# Tuning a minibinder against bacterial DNA primase, swap by swap

The target is bacterial DNA primase, or a portion of it: MEPQVIHLDIAKMPLTDFMKALGQEHPVAADGDLRIYNSPYDSSAKGTMVINVRTNLWRDTKSGANGGIYDLAYEMTGCANKSELNRYIAGEMNALQKKQLKAEEKTEPPKPKRKMRL

The starting binder is a three-helix protein of 77 residues: LSLAELIELVLKAKGPERKKLLKLIKKRFLEEMAAIMQAAAQNGGNFDNQFGAAARYRRRRARKFRRRYRRYFRRRN

Predicted complex (target, then binder):
């Protein structure tokens, strides 16, 4: 369990990791550096978002929007404040991590609670 | 063909045709992103300045997004 790295690397965070937090666990198509996703902000837009993982840039062919992770966060929130966007991105990634831990708890036998008190 | 048309084709394609379309999409995407970055530079800024200037333009669109996005914020709170 190593969540600290996510908090430190927002500007360098892979768009694919952020897409997981936004509900796109898997792209609908992939090849090399290319990933094609459904829009995270328009549920009717299937397969419209193209991400290049090498450049960490995206373009949505339906909305015409494009950019990096901050531009995607802007499309999600409508907020142009970079501090708010940093908090939004970090919050989504932390929520994803918590959802993954909660799902593991549901599907596993009860684990002993951590009793280490070092 | 446009990037959107190429994507519609690739989602239906199989085998070698799909690989061919994916290569075309990759090339088209890079061309479009390069053109966008060049246009942003001509408008007196780097990619960061695109964020500031684009934010004013996108503010009209963002009001519509904020209304659609409202249930998302409500879920988190």
């Amino acid at each position: 369990m190593e969540p600290q790295v996510i908090h430190l690397d927002i500007a360098k965070m892979p768009l694919t990791d952020f897409m997981k937090a936004l509900g796109q666990e898997h792209p609908v198509a992939a090849d090399g550096d290319l990933r094609i996703y459904n829009s995270p902000y328009d549920s009717s837009a299937k397969g419209t978002m193209v991400i290049n993982v090498r450049t960490n840039l995206w373009r949505d062919t339906k909305s015409g929007a494009n950019g990096g992770i901050y531009d995607l966060a802007y499309e999600m929130t409508g907020c142009a404040n970079k501090s708010e966007l940093n908090r939004y991105i970090a919050g989504e990634m932390n929520a994803l991590q918590k959802k993954q831990l909660k799902a593991e708890e549901k599907t596993e036998p009860p684990k002993p609670k951590r009793k280490m008190r070092l | 063909l446009s990037l959107a048309e190429l994507i519609e084709l690739v989602l239906k394609a199989k085998g070698p045709e799909r690989k061919k379309l994916l290569k075309l999409i990759k090339k088209r995407f890079l061309e479009e992103m390069a053109a966008i970055m060049q246009a942003a530079a001509q408008n007196g800024g780097n990619f960061d300045n695109q964020f500031g200037a684009a934010a004013r333009y996108r503010r009209r669109r963002a009001r519509k997004f904020r209304r659609r996005y409202r249930r998302y914020f409500r879920r988190r709170n």

The site spans two kinds of target surface. Its strands carry hydrophobic L34, I36, V50 and L57 among polar neighbors such as D31, N52, R59 and N66, while its helices present Y70, Y74, K82 and L85.

Every structure and outcome here is a model's prediction, and none has been checked in the lab. Each round makes one or more swaps in the parent, the best design so far.

## 1. What happens when two phenylalanines gain a hydroxyl?

F47Y/F65Y is predicted to bind better than the start and becomes the parent. In the binder's long loop, F47 lay against target L57 and G67, whereas Y47 only grazes N66. On helix 3, position 65 stays against target Y41. Neither hydroxyl shows a hydrogen bond, so the gain may be indirect: binder F51 and A62 pick up target D71 and Y74, respectively.

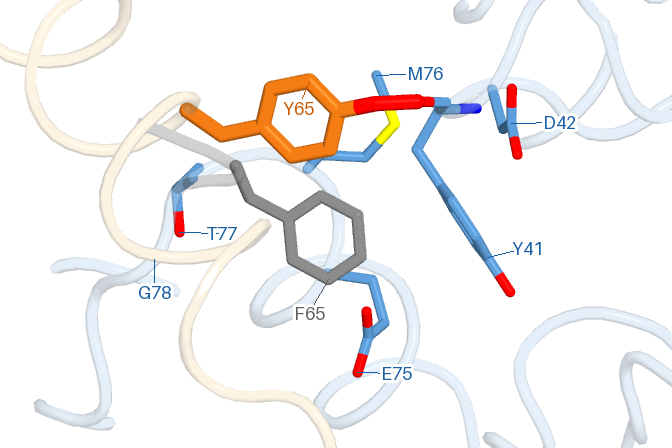
F65Y near target Y41 and M76, with the old side chain gray, the new one orange and target residues blue. Here and below, any dashes link polar atoms that lie close in one sampled model; the text follows the consensus of the predictions, so the two can differ.

## 2. What does reversing a charge on helix 2 do?

K26E scores above the parent and is kept. The binder trades a salt bridge with target D33 for a hydrogen bond to N52, leaving two negative charges close together. The new bond, along with a fresh salt bridge from binder K19 to target D31, may outweigh that repulsion.

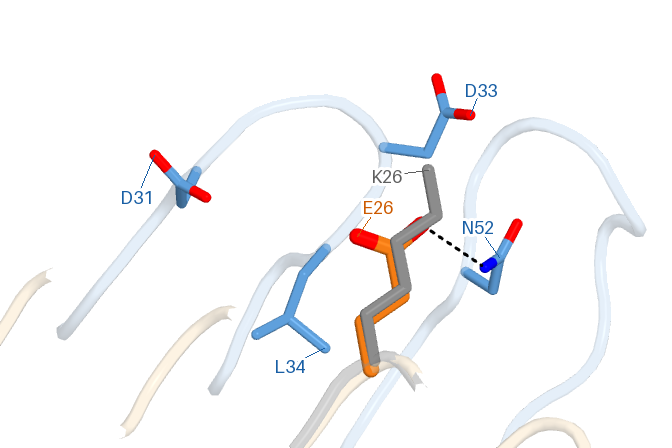
K26E beside target D31, D33, L34 and N52.

## 3. How do three widely spaced swaps fare?

A4L/I36T/R76P is predicted to be very damaging, and the parent stays. Binder A4 sat against target T61, binder I36 brushed R59 and N66, and R76 in the tail paired with target E92. The variant cannot be placed reliably, so the cause remains open.

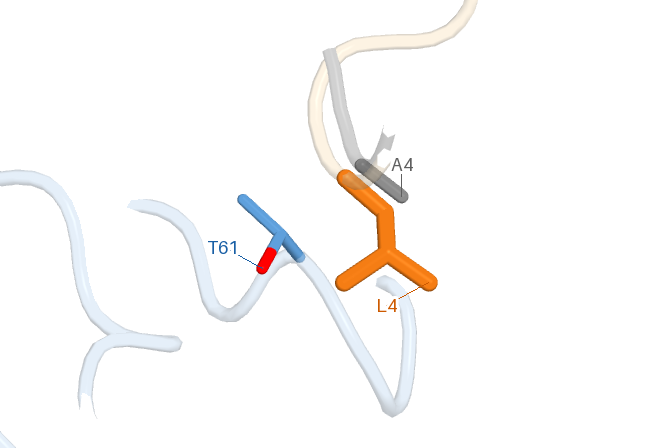
A4L next to target T61.

## 4. What about arginine on helix 1 and histidine on helix 2?

I7R/E26H scores far below the parent and is dropped, with no dependable model of the complex. Binder I7 rested on target V50, a hydrophobic spot that probably suits a charge poorly. Histidine also replaces the glutamate that bonded to target N52, so either swap could be responsible.

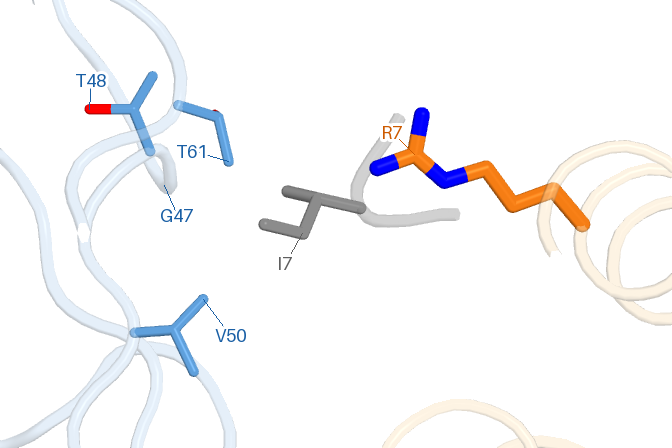
I7R laid onto the earlier design's pose, near target G47, T48, V50 and T61.

## 5. What follows from a shorter amide and a new ring?

Q50N/R61F scores level with the parent, which stays. Binder loop residue 50 keeps touching target A11 and hydrogen-bonds to its backbone, but loses its packing and backbone bond with Y70. On helix 3, F61 gives up arginine's contact with target Y74. The salt bridge from binder D48 to target K82 also goes, suggesting that these contacts are dispensable or offset.

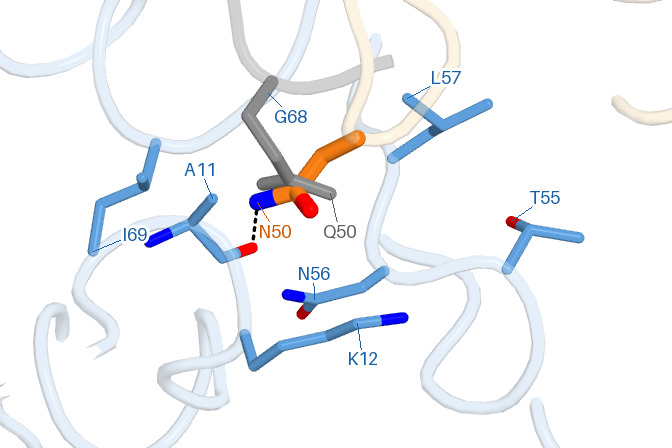
Q50N near target A11, K12, G68 and I69.

## 6. How does the binder respond to three charge changes?

L3K/E32R/G52D is expected to hurt badly and is discarded. Binder L3 lay against target R59 and T61, E32 formed a salt bridge with that same arginine, and G52 skimmed target D71. Putting two positive charges beside target R59 plausibly causes repulsion, though there is no trustworthy pose to confirm it.

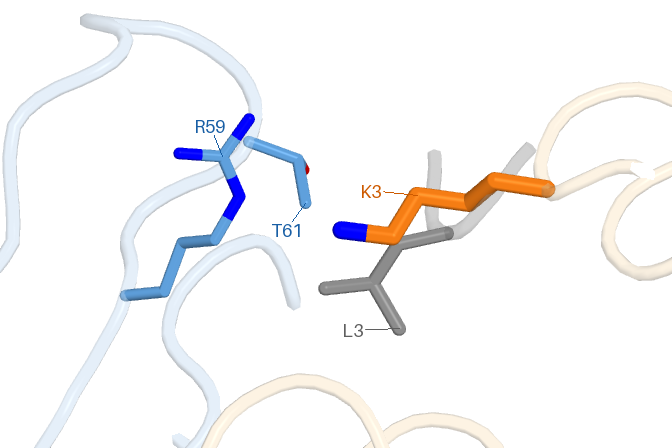
L3K overlaid on the earlier design's pose, beside target R59 and T61.

## 7. What if two hydrophobic side chains become smaller or more polar?

V10A/M33Q is predicted to be tolerated, with no gain, and is not kept. On helix 1, alanine loses valine's faint touch on target I36. On helix 2, glutamine holds methionine's contact with target L57 but not N66. Its similar length may let it cover much of the same surface.

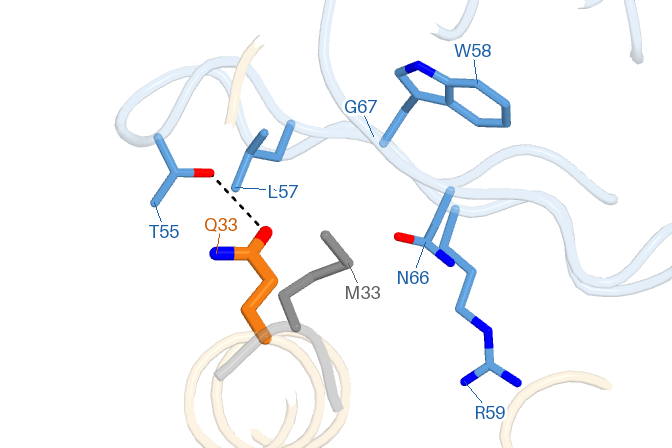
M33Q among target L57, W58, R59 and N66.

## 8. What do two aromatic swaps do to helix 2?

K19F/F29Y severely underperforms in silico, yields no reliable pose and is set aside. Binder K19 had a salt bridge to target D31, which phenylalanine cannot make. F29 nestled among target V50, N52, L57, W58 and R59, where even an added hydroxyl might not fit. The two effects cannot be separated.

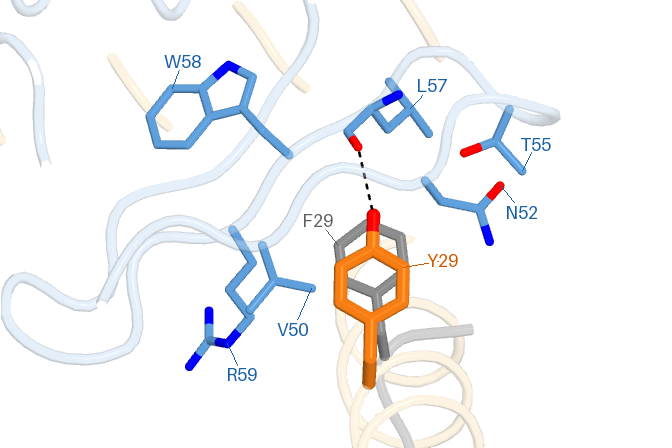
F29Y with target V50, N52, T55, L57, W58 and R59.

## 9. What happens when two isoleucines each lose a carbon?

I7V/I25V outperforms the parent in silico, and both valines carry forward. Binder position 7 moves its contact from target V50 to I36, while position 25 keeps L34 and lets go of V50. Smaller hydrophobic side chains may let helices 1 and 2 settle more comfortably on the strands, even though binder K19 loses its salt bridge.

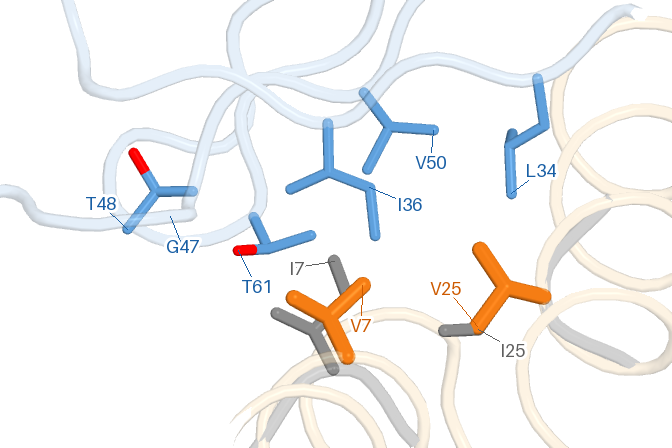
I7V and I25V near target L34, I36 and V50.

## 10. How much do the loop's amides matter?

M37V/N49T/Q50L is predicted to bind about as well as the parent, which remains. Binder positions 49 and 50 lose steady contact, including backbone hydrogen bonds to target G68 and Y70. On helix 2, V37 grazes target L57 as methionine did, and also T55. Those loop bonds appear to be nonessential.

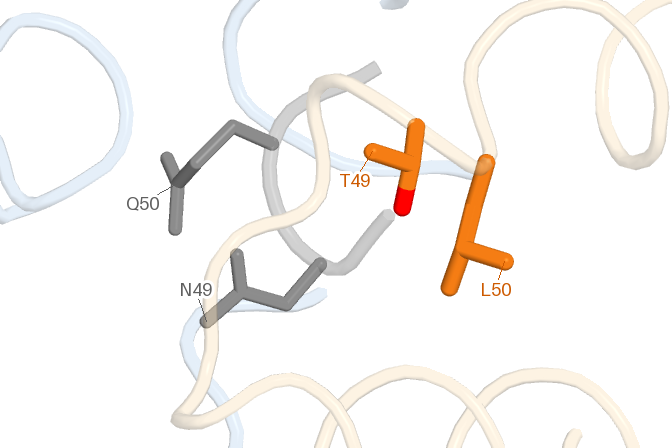
Q50L and N49T, with the old binder laid onto the new pose and no target residue close enough to draw.

## 11. What if the loop leucine comes with changes to helix 3?

Q50L/Y57A/R61Y scores about even with the parent and is not adopted. The binder repositions, and L50 exchanges glutamine's contacts with target A11 and Y70 for a light touch on D71. Position 57 loses a backbone hydrogen bond to target Y74, and position 61 its brush with S63. This region seems to have several comparable ways to sit.

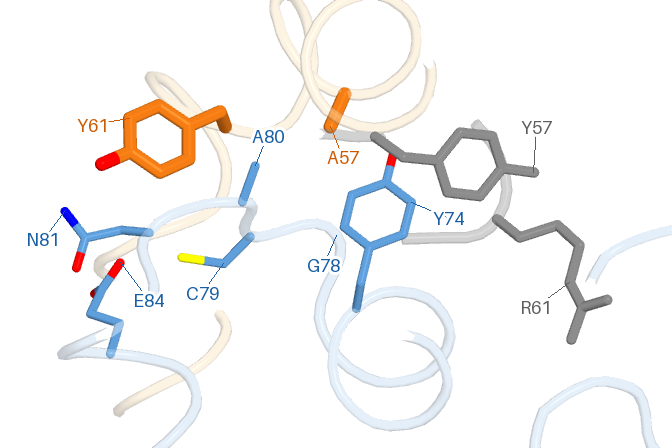
R61Y and Y57A near target Y74, G78 and A80, with the old binder laid onto the new pose.

## 12. How do methionine and glutamine fare against the strands?

V7M/L22Q is predicted to bind far worse and is rejected. Binder V7 met target I36, and L22 lay across D31 and L34. Methionine may be too long, or glutamine too polar to cover a leucine, but without a credible pose both ideas are guesses.

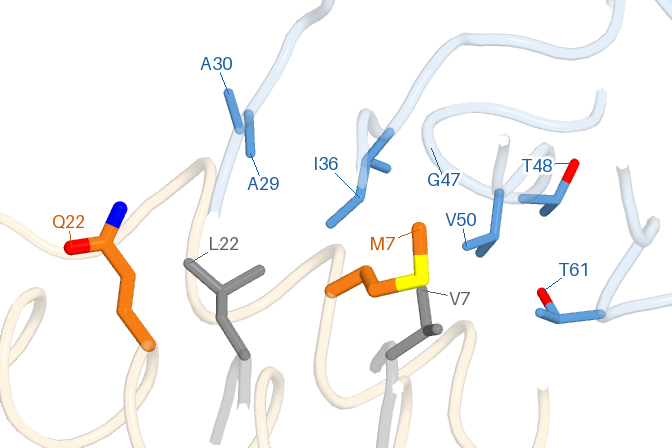
V7M and L22Q near target A29, A30, I36 and V50.

## 13. What comes of editing helix 1, the loop and helix 3 together?

A4P/G45L/R61Y is predicted to be advantageous and gives the new parent. Binder P4 keeps alanine's contact with target T61, and proline often suits a helix's first turn. L45, like the glycine before it, has no steady partner, and Y61 loses arginine's touch on target S63. The binder moves, with F51 gaining target K82 and Q50 leaving Y70, but no single swap can take the credit.

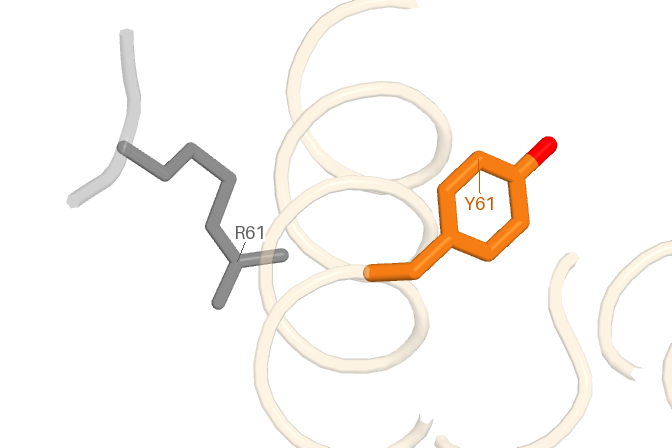
R61Y, with the old binder laid onto the new pose and no target residue within drawing range.

## 14. What do polar rings do in the middle of helix 2?

L22H/E26Y scores far below the parent and goes no further. Both original binder residues leaned on target L34, with L22 also meeting D31 and E26 bonding to N52. Rigid rings may crowd this patch, although the variant's placement is too uncertain to tell.

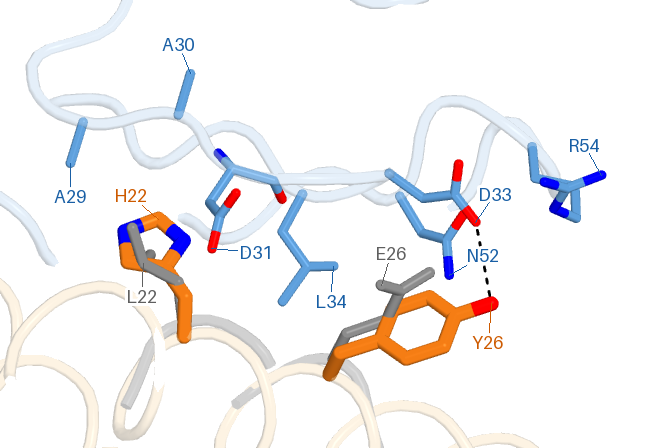
L22H and E26Y around target D31, D33, L34 and N52.

## 15. What happens without the loop's phenylalanine?

F51G is predicted to bind worse, so F51 stays. Its ring lay against target A80, K82 and L85, whereas glycine merely skims D71. The binder shifts, and its R58 loses a salt bridge to target D71. This lone swap suggests that the ring anchors the loop, though glycine's flexibility could also contribute.

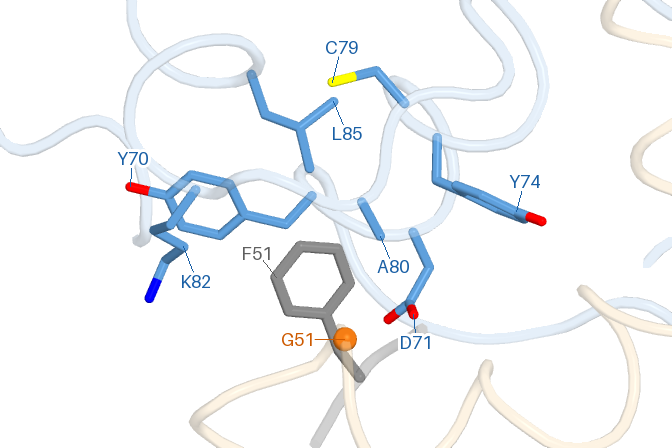
F51G among target Y70, D71, A80, K82 and L85.

## 16. How does asparagine compare with leucine at position 30?

L30N underperforms in silico and is left behind. This helix 2 leucine only brushed target N52 and T55, and asparagine forms a hydrogen bond to N52. However, the binder moves and its E26 loses its own bond to that residue, so the new interaction may displace a more useful one.

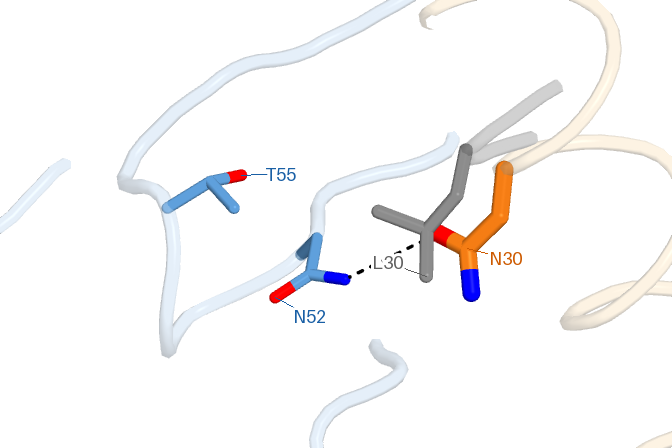
L30N beside target N52 and T55.

## 17. What about a loop proline and two acidic swaps?

E8D/Q50P/K64E is expected to hurt greatly, and the parent stands. None of these binder positions had a steady target contact, and only P50 gains any, with Y70 and L85. Other loop contacts appear, while binder P4 leaves target T61. The contacts do not explain so large a drop.

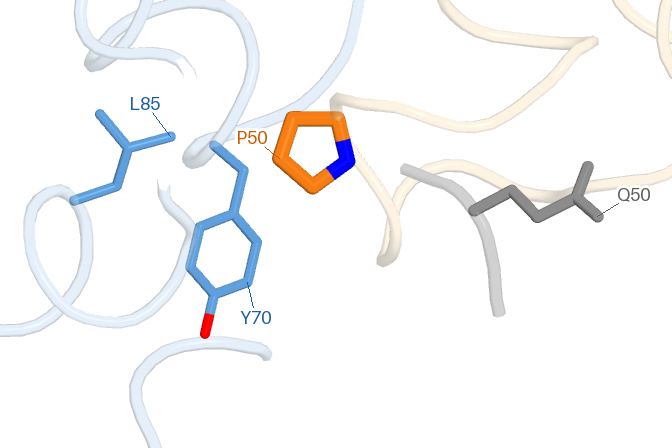
Q50P by target Y70 and L85, with the old binder laid onto the new pose.

## 18. What do swaps at three noncontacting positions do?

A40M/D48N/N49E is expected to help and is carried forward. None of the three, on helix 2 or in the loop, touches the target steadily before or after. Nearby, binder Y47 gains packing against target L57 and hydrogen bonds to N66 and the G67 backbone, while F51 loses target L85. The swaps may work indirectly by reshaping the loop.

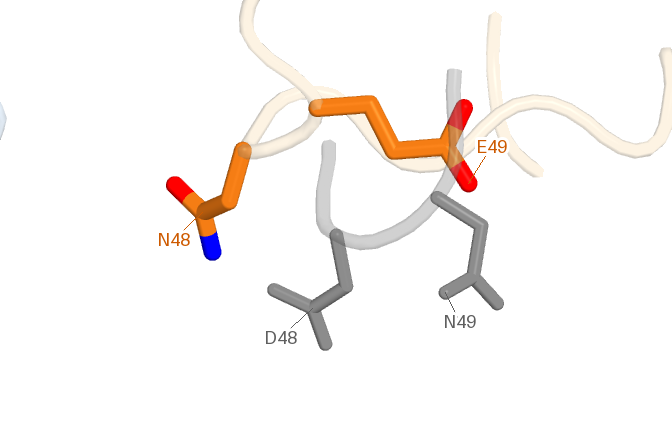
D48N and N49E, with the old binder laid onto the new pose and no target residue near enough to show.

## 19. How does asparagine 30 behave alongside a charge reversal?

L30N/R56E is predicted to be highly damaging and is not kept. Binder N30 again turns a light touch on target N52 into a hydrogen bond, and position 56 on helix 3 has no steady partner either way. The complex rearranges, costing binder Y47 its bond to target G67 and binder Q50 its contact with Y70. Round 16 makes L30N a suspect, but R56E may add to the loss.

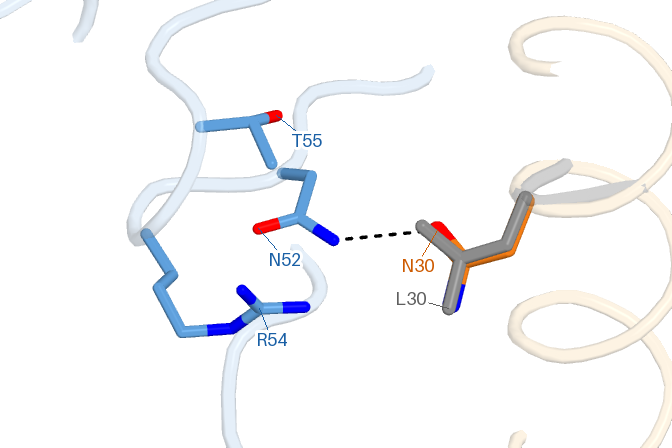
L30N near target N52, R54 and T55.

## The final design

The best design comes from round 18 and is predicted to bind far better than the start. It carries A4P/I7V/I25V/K26E/A40M/G45L/F47Y/D48N/N49E/R61Y/F65Y.

Its sequence is: LSLPELVELVLKAKGPERKKLLKLVEKRFLEEMAAIMQAMAQNGLNYNEQFGAAARYRRRYARKYRRRYRRYFRRRN

In its confidently modelled complex, helix 3 has different partners than it had at the start. Binder Y61 hydrogen-bonds to target R59, and Y65 lies against target R59, T61, S63 and G64.

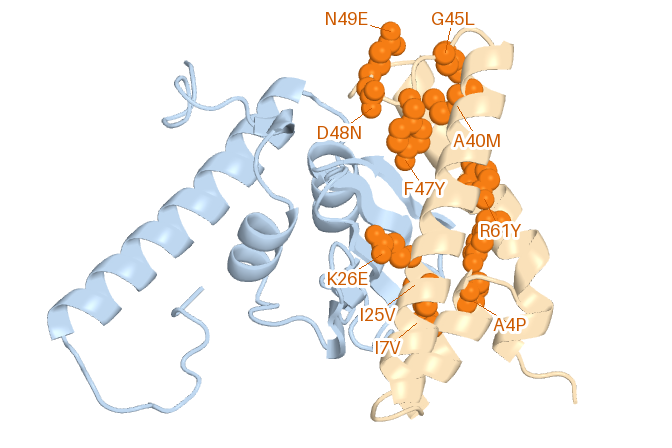
The final complex, with the target pale blue, the binder pale orange and side chains that differ from the start as orange spheres.

## What this target wants from a binder

The predictions favor hydrophobic side chains of modest size over the target's strands: valines at binder positions 7 and 25 and leucine at 22, covering target I36 and L34. Beside them, binder F29 fits among target V50, N52, W58 and R59. Glutamates at binder positions 26 and 32 supply polar partners for target N52 and R59.

In the binder's loop, the models favor aromatic rings. F51 rests against the target's helices, and Y47 combines packing on target L57 with hydrogen bonds to N66 and G67. Binder positions 33, 50 and 61 accept some variation.

The clearest swaps to avoid, each predicted to hurt alone, are F51G and L30N. Evidence from combined swaps also argues against positive charges at binder positions 3 and 32, long side chains at 7, polar ones at 22, rings at 26, tyrosine at 29 and proline at 50. An added hydrogen bond or contact is best judged together with what the rest of the interface gives up.